The surface that the binder covers on this target, a small ubiquitin-related modifier (SUMO) from Trifolium, runs from an acidic, partly aromatic helix across a β-strand to a second helix that carries both basic and acidic residues. The binder is a nanobody, and both chains are numbered sequentially as shown.

Target sequence: MDIEDGDEIDAALYEHWRACINIDVKGQVGYEASYSFQRNRPLKKLMDEYCNQYNLDVSQVGFLFDGRLVQAEQTPHELGIEDGDEILAMLHLRRHV
Starting nanobody sequence: QVQLQESGGGSVQPGGSLTLSCAASGYTSSLTITGWFRQAPGKENEGVAAIARRSGSTTYADSVKGRFTISRDNAKDTVYLRMNSLKPEDTAIYYCASREPTYDEDVARVYWGQGTQVTVSS

In silico complex, binder last:
């Protein structure tokens, strides 16, 4: 996303931010981050960003909401994820091959 | 990492004024916009005001226009919310938050402060 100048552009960026939800992602060792995310976008992008931030292989991390595994193409809207909700990241992954 | 610390909350009578501060520390050069949000008991989180860190452009929720002023001091990495003509409905926990873009335009990292209470009552 480009950073845009001017009152009209900044107002649009702020309204976008207000329309997003906040999702907390929490790993087992207290690794956590908060993200602004749209209700109707695939969670793959959030999962990829969390893994990039913590230098994890996304194929080795399971993401859980309400006890169920999140699939990459699902959206917050489809899963009923609301503002302030938490996704657990299970770092079970590169355990011993 | 970025850390945000709010201060300046307190109790005040209707019509009173308070100024909130949000001090940022850490790697703050990547932050693009800082905003104030509030949550009253039993209500959802509400955006109040925001300021673009580079341009200084400001935006306000309709409910606070004309009463609240957001400003910045980039040298101190601090954003201020001056609240005038306070009303009981302004009672809430006020949080500052700063947005950091990621490589993916659909995702932004957000850093939150821990909140500061503002109470407006007679």
């Amino acid at each position: 996303m480009d950073i845009e100048d001017g009152d009209e552009i900044d107002a649009a960026l702020y309204e976008h931010w207000r329309a997003c939800i906040n999702i907390d992602v929490k790993g087992q060792v207290g690794y956590e981050a908060s993200y602004s995310f749209q209700r109707n976008r695939p969670l793959k992008k959030l999962m990829d960003e969390y893994c990039n931030q913590y230098n994890l292989d996304v194929s080795q991390v399971g993401f859980l909401f309400d006890g169920r595994l999140v699939q990459a193409e699902q959206t917050p809207h489809e899963l009923g994820i609301e503002d302030g909700d938490e996704i657990l990241a299970m770092l079970h992954l590169r355990r011993h091959v | 990492q970025v850390q945000l610390q709010e201060s300046g909350g307190g109790s005040v009578q209707p019509g009173g004024s308070l100024t909130l501060s949000c001090a940022a520390s850490g790697y703050t050069s990547s932050l693009t916009i800082t905003g104030w949000f509030r949550q009253a008991p039993g209500k959802e989180n509400e955006g109040v005001a925001a300021i673009a860190r580079r341009s200084g452009s400001t935006t306000y929720a309709d409910s606070v226009k004309g009463r609240f002023t957001i400003s910045r001091d980039n040298a101190k990495d601090t954003v201020y919310l001056r609240m005038n003509s306070l009303k009981p409905e302004d009672t809430a926990i006020y949080y500052c938050a700063s947005r950091e873009p990621t490589y993916d335009e659909d995702v932004a990292r957000v850093y939150w402060g821990q909140g500061t209470q503002v109470t407006v009552s007679s």

On the target, the first helix contributes D7, D10, L13, Y14 and W17, the strand A33 to F37, and the second helix K45, E49 and Q53, with R41 in a loop nearby. In the starting design, CDR1 places I33 against L13, Y14 and W17. CDR2 reaches the acidic end of the first helix, where S55 and S57 hydrogen-bond to D10 and D7. The long CDR3 covers the rest: D104 and D106 form salt bridges with the basic residues, V107 sits in a largely nonpolar pocket, and A108 and V110 pair with the target strand through their backbones. No binder described here has been made or tested; the structures and the binding effects alike are computed.

Trial 1 makes two CDR3 swaps, R99P and D106E. The pair is predicted to hurt binding. In the best design so far, here the starting nanobody, R99 lies against L13 and W17, and D106 forms salt bridges with R41 and K45. P99 keeps only W17, and E106 makes only marginal contact with the basic pair. The longer acid probably fits less well between them, but the two swaps cannot be separated. Neither is kept.

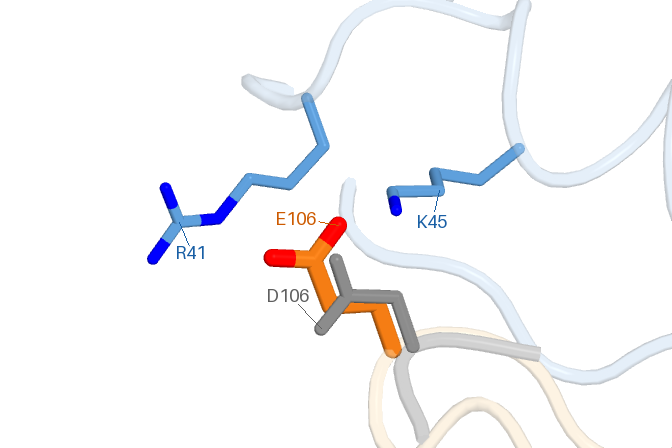
Close-up of D106E beside target residues R41 and K45, with the old side chain in gray, the new one in orange and the target in blue. In every panel, a dashed line is a polar contact in that particular model; a bond that most other predictions lack is treated as absent in the text.

Trial 2 is Y103S, also in CDR3. If this swap goes ahead, the best design so far is expected to be outperformed as a binder of the target. Y103 has only slight contact with E49 and N52, whereas S103 hydrogen-bonds to E49. The gain may come from that bond, or from removing a bulky ring that contributes little. S103 is carried forward.

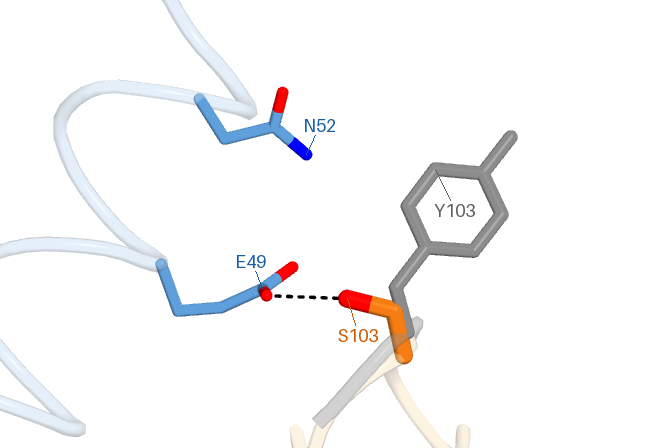
Close-up of Y103S beside target residues E49 and N52.

Trial 3 is A97V, at the start of CDR3. The variant is likely a poorer binder than the best design so far. A97 rests on W17; V97 has no lasting contact with the target, the whole pose moves, and A50 loses Y14. V110 gains contacts with S34 and Y35, evidently without compensating. The added bulk is probably hard to accommodate here. A97 stays.

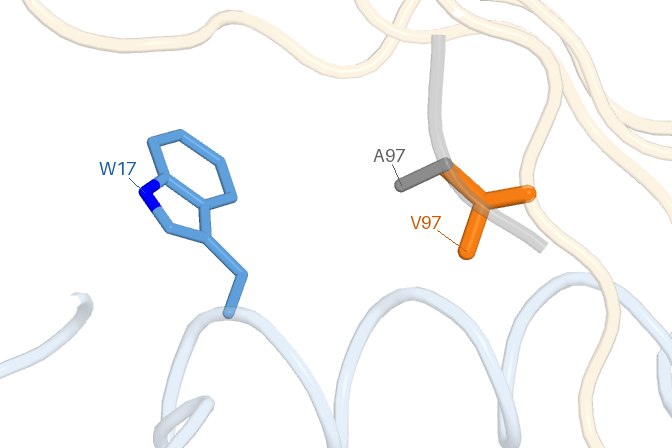
Close-up of A97V beside target residue W17.

Trial 4 combines two CDR2 swaps, A50E and S57R. What they do together, basically, is reduce binding, according to the prediction. A50 sits on Y14 and S57 on D7; E50 and R57 both end up with only weak contact with Y14. The binder shifts, and a new salt bridge from R109 to E49 does not make up for the change. An acid at position 50 probably suits this acidic helix poorly, though the share of each swap is unknown. Both are dropped.

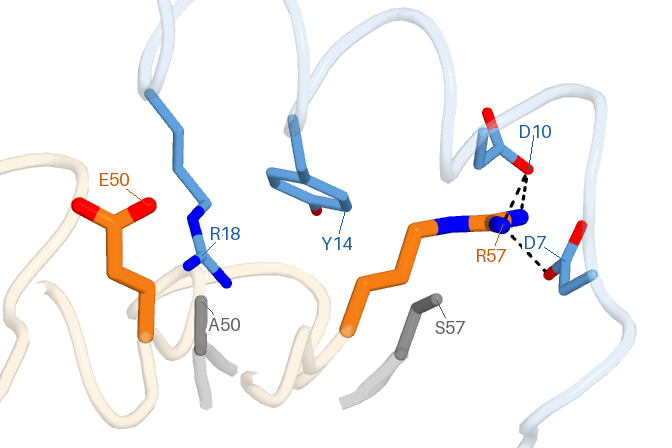
Close-up of A50E and S57R beside target residues D7, D10, Y14 and R18.

Trial 5 is V107Y, in the middle of CDR3. Introducing it is predicted to lower binding to the target by a large margin. V107 touches Y35, F37, K45, L46 and E49, an enclosed set of neighbors. With Y107 the model finds no reliable placement for the binder, so there are no new contacts to read. A likely reason is size: the pocket that holds valine may have no room for a tyrosine ring. V107 stays.

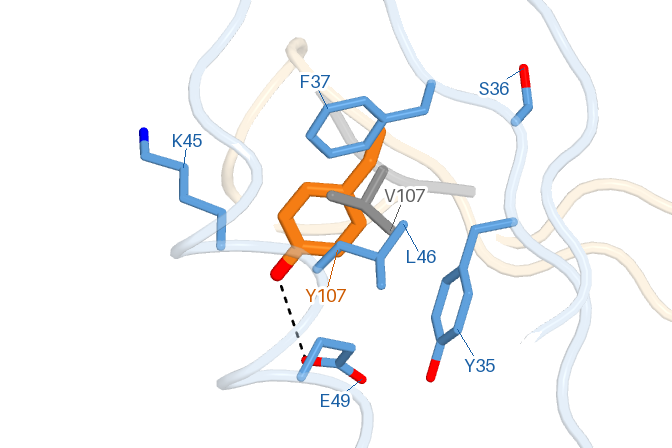
Close-up of V107Y beside target residues Y35, S36, F37, K45, L46 and E49.

Trial 6 combines S103D and R109D in CDR3. The double swap is predicted to hurt binding badly. S103 hydrogen-bonds to E49, while R109 lies on A33 and Y35 and hydrogen-bonds to Y54 and to the backbone of E32. The variant has no trustworthy pose. Two new acids near E49 and E32 would be expected to meet repulsion, but the trial does not show which matters more. Neither is kept.

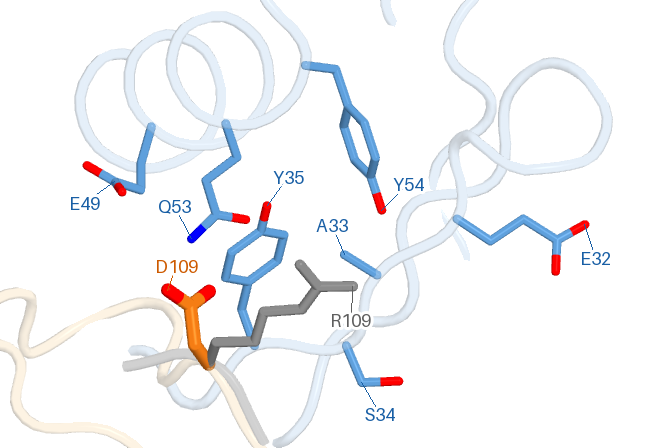
Close-up of R109D, with the variant laid onto the earlier design's pose, beside target residues E32, A33, S34, Y35, E49, Q53 and Y54.

Trial 7 combines D104L and V107T, again in CDR3. If the pair goes ahead, the best design so far is expected to remain the better binder of the target, and by far. D104 has a salt bridge with K45, which L104 gives up for contacts with L13 and H16. T107 keeps Y35 and F37 but loses K45, L46 and E49. Lost charge pairing and a less snug pocket may both contribute. The original residues stay.

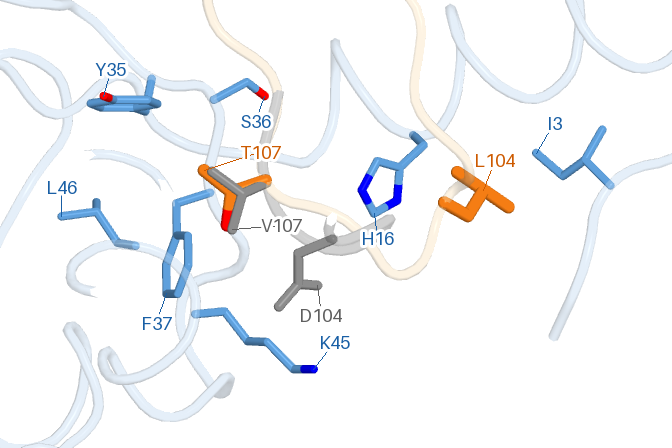
Close-up of D104L and V107T beside target residues H16, Y35, S36, F37, K45 and L46.

Trial 8 is S103G, which revisits the position changed in trial 2. The variant is likely on par with the best design so far. G103 has no side chain to hold the hydrogen bond to E49, and V107 loses its contact with K45, yet the prediction hardly moves. That bond therefore probably adds little, and the benefit of Y103S may owe more to the tyrosine's removal. S103 is retained.

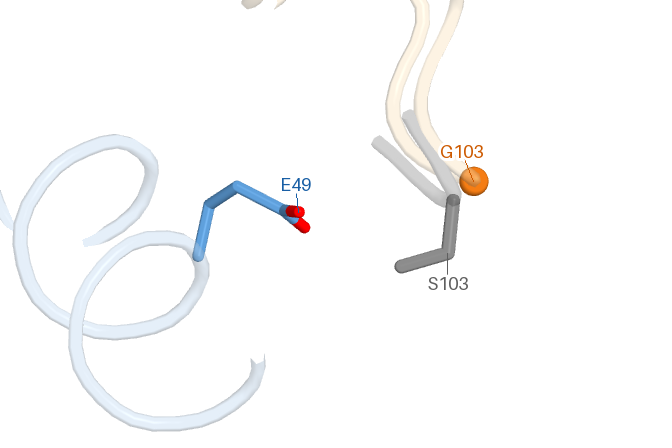
Close-up of S103G beside target residue E49.

Trial 9 is I33L, in CDR1. What it does, basically, is boost binding, at least in the prediction. I33 rests on Y14 and W17; L33 holds both and also reaches L13. The differently branched side chain probably fills this greasy patch of the helix more fully. L33 is carried forward.

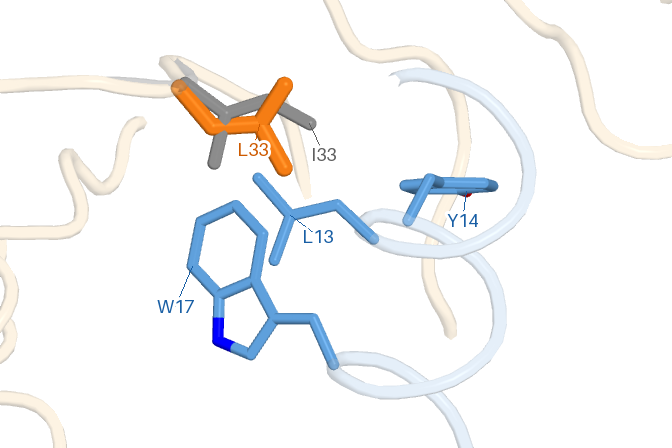
Close-up of I33L beside target residues L13, Y14 and W17.

Trial 10 is G35L, two positions along in CDR1. Introducing it is predicted to lower binding to the target sharply. G35 has only slight contact with W17, and L35 does no better. Meanwhile the pose shifts, L33 loses L13 and Y14, and A50 loses Y14. The extra bulk probably disturbs its neighbors without earning a contact of its own. G35 stays.

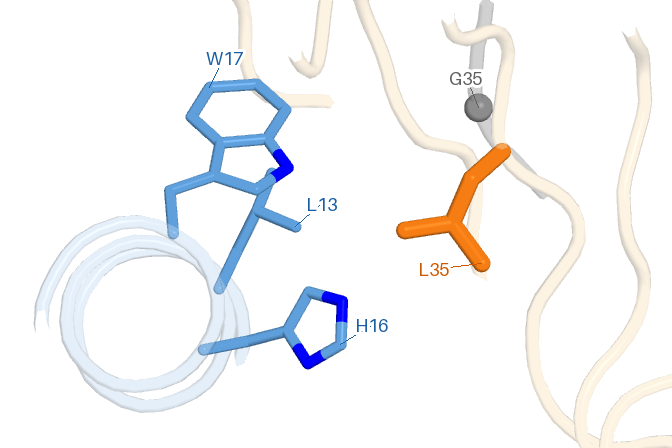
Close-up of G35L beside target residues L13, H16 and W17.

Trial 11 combines L33R in CDR1 with D106N in CDR3. The pair is predicted to hurt binding severely. L33 covers L13, Y14 and W17, and D106 forms salt bridges with R41 and K45. No dependable pose emerges for the variant. The swaps put a charge among nonpolar and aromatic residues and remove one facing two basic residues; either could be harmful, and the trial cannot divide the blame. Both are dropped.

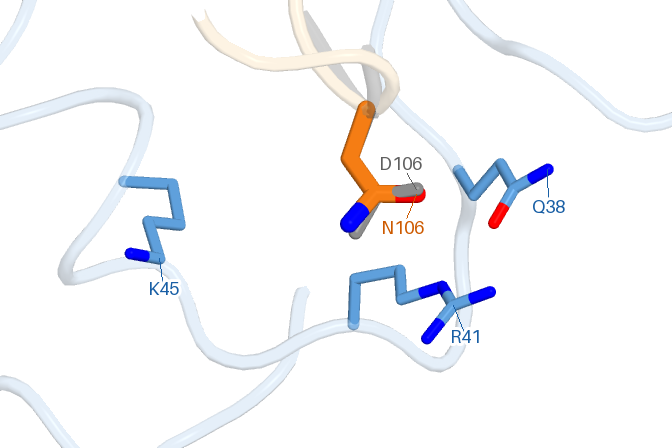
Close-up of D106N beside target residues Q38, R41 and K45.

Trial 12 is R109I, in CDR3. If it goes ahead, the best design so far is expected to stay the better binder of the target. R109 lies on A33 and Y35 and hydrogen-bonds to Q53; I109 keeps only Y35. Contacts from L33 to Y14, A52 to D10 and S103 to E49 also disappear. Isoleucine cannot replace arginine's polar contacts, which is the likeliest reason. R109 stays.

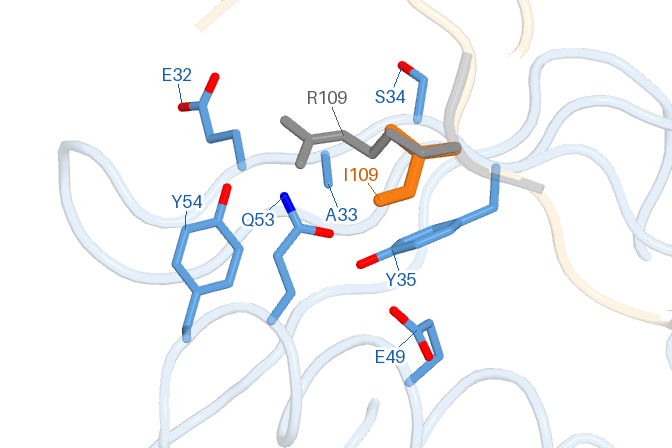
Close-up of R109I beside target residues E32, A33, S34, Y35, E49, Q53 and Y54.

Trial 13 combines G35Y in CDR1 with D106A in CDR3. The variant is likely a far poorer binder than the best design so far. G35 lies close to W17 with little contact, and D106 holds R41 and K45 through salt bridges. The variant cannot be placed with confidence. A106 certainly gives up the charge, and Y35 adds bulk where leucine was already unfavorable, but their effects remain entangled. Neither is kept.

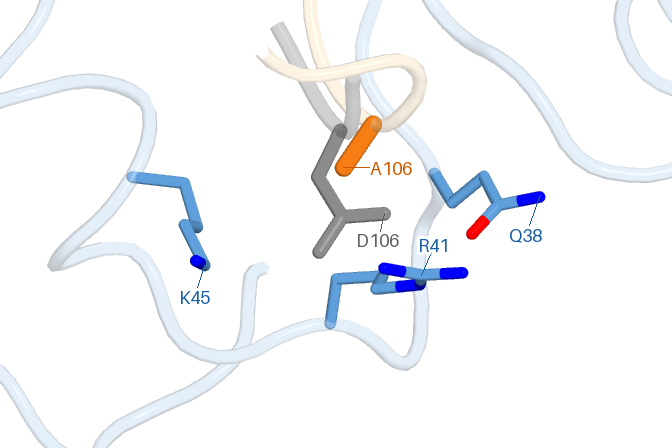
Close-up of D106A beside target residues Q38, R41 and K45.

Trial 14 combines A52S in CDR2 with S98G in CDR3. What the pair does, basically, is improve binding, in the model's estimate. A52 touches D10; S52 keeps that contact and adds a hydrogen bond, while S57 loses its own bond to D10. Position 98 has slight contact with W17 before and after. The new polar contact is a plausible source of the gain, but S98G cannot be ruled out. Both are carried forward.

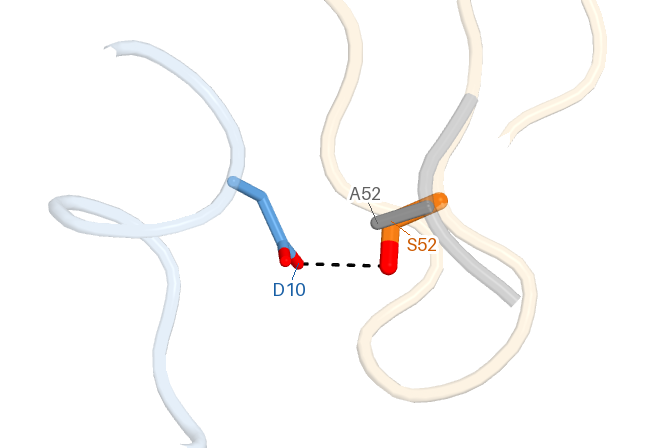
Close-up of A52S beside target residue D10.

Trial 15 is R99K, in CDR3. Introducing it is predicted to lower binding to the target by a wide margin. R99 lies on L13 and W17; K99 keeps W17 but loses L13. The positive charge is unchanged, so charge alone is evidently not enough here. The one lost contact seems too small to explain the whole drop. R99 stays.

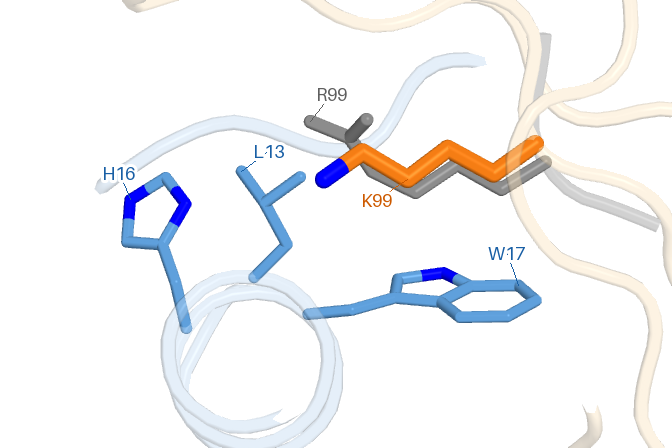
Close-up of R99K beside target residues L13, H16 and W17.

Trial 16 is T102E, in CDR3. The swap is predicted to hurt binding. T102 rests on E49; E102 instead hydrogen-bonds to H16. Against that gain, L33 loses Y14, R99 loses L13, D104 loses its packing against K45, and the binder's E105 comes near D48, a residue of like charge. Another acid close to the target's acidic residues is probably unwelcome. T102 stays.

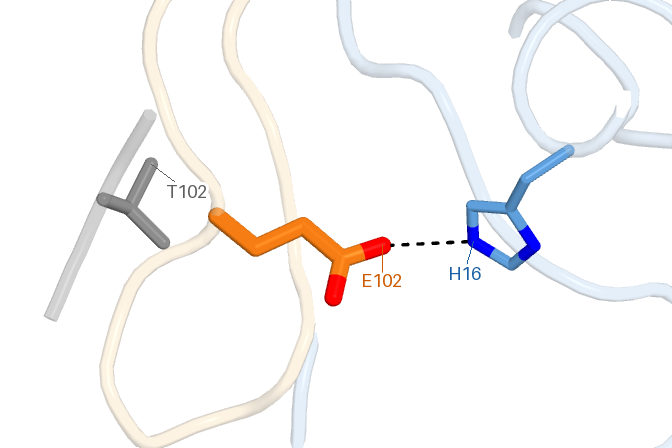
Close-up of T102E, with the old binder laid onto the new pose, beside target residue H16.

Trial 17 combines S55R and S57T in CDR2. If the pair goes ahead, the best design so far is expected to be outperformed as a binder of the target. S55 hydrogen-bonds to D7 and D10; R55 forms a salt bridge with D10 and reaches G6, including its backbone. S57 only touches D7, whereas T57 contacts and hydrogen-bonds to both D7 and D10. A positive charge beside acidic residues probably helps, though the two swaps are not separated. Both are kept.

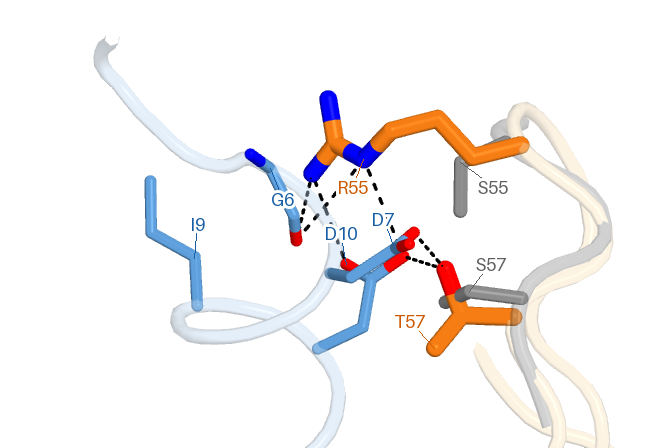
Close-up of S55R and S57T beside target residues G6, D7, I9 and D10.

The overall best design is therefore the starting nanobody with I33L, A52S, S55R, S57T, S98G and Y103S. It is predicted to bind far better than the starting design.

Final nanobody sequence: QVQLQESGGGSVQPGGSLTLSCAASGYTSSLTLTGWFRQAPGKENEGVAAISRRRGTTTYADSVKGRFTISRDNAKDTVYLRMNSLKPEDTAIYYCAGREPTSDEDVARVYWGQGTQVTVSS

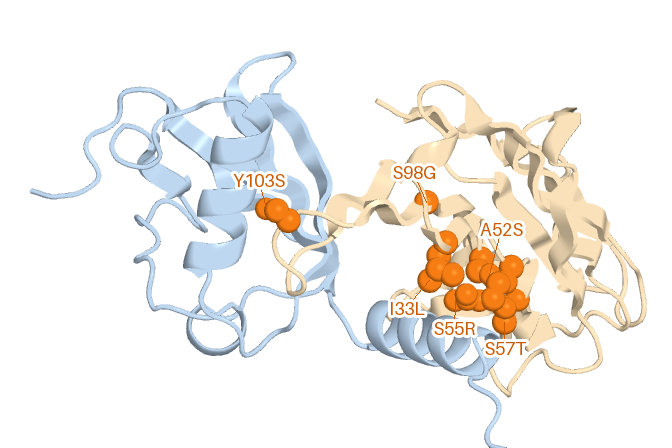
The whole final complex, with the target in pale blue, the binder in pale orange and the side chains that differ from the start as orange spheres.

Taken together, the predictions favor a binder that matches each part of this surface in kind. Against L13, Y14 and W17, position 33 wants a nonpolar side chain, leucine over isoleucine, while positions 35 and 97 are best left as glycine and alanine. R99 belongs on the same patch, and lysine is a poor substitute. Facing D7 and D10, the favored set is S52, R55 and T57, although each arrived with a partner swap, so its own share is uncertain. Arginine at 57, tried only alongside A50E, did not help.

Facing R41 and K45, the predictions favor aspartate at 104 and 106. Every replacement tried there did worse, but always in company, so the case is strong rather than proven. V107 suits its pocket, where tyrosine alone fared very badly. R109 is worth keeping for its mix of packing and polar contacts. Near E49, a small residue at 103 is enough, with serine and glycine about equal, and T102 is better than glutamate. What to avoid is added bulk at tight positions and new acids beside the target's own acidic residues.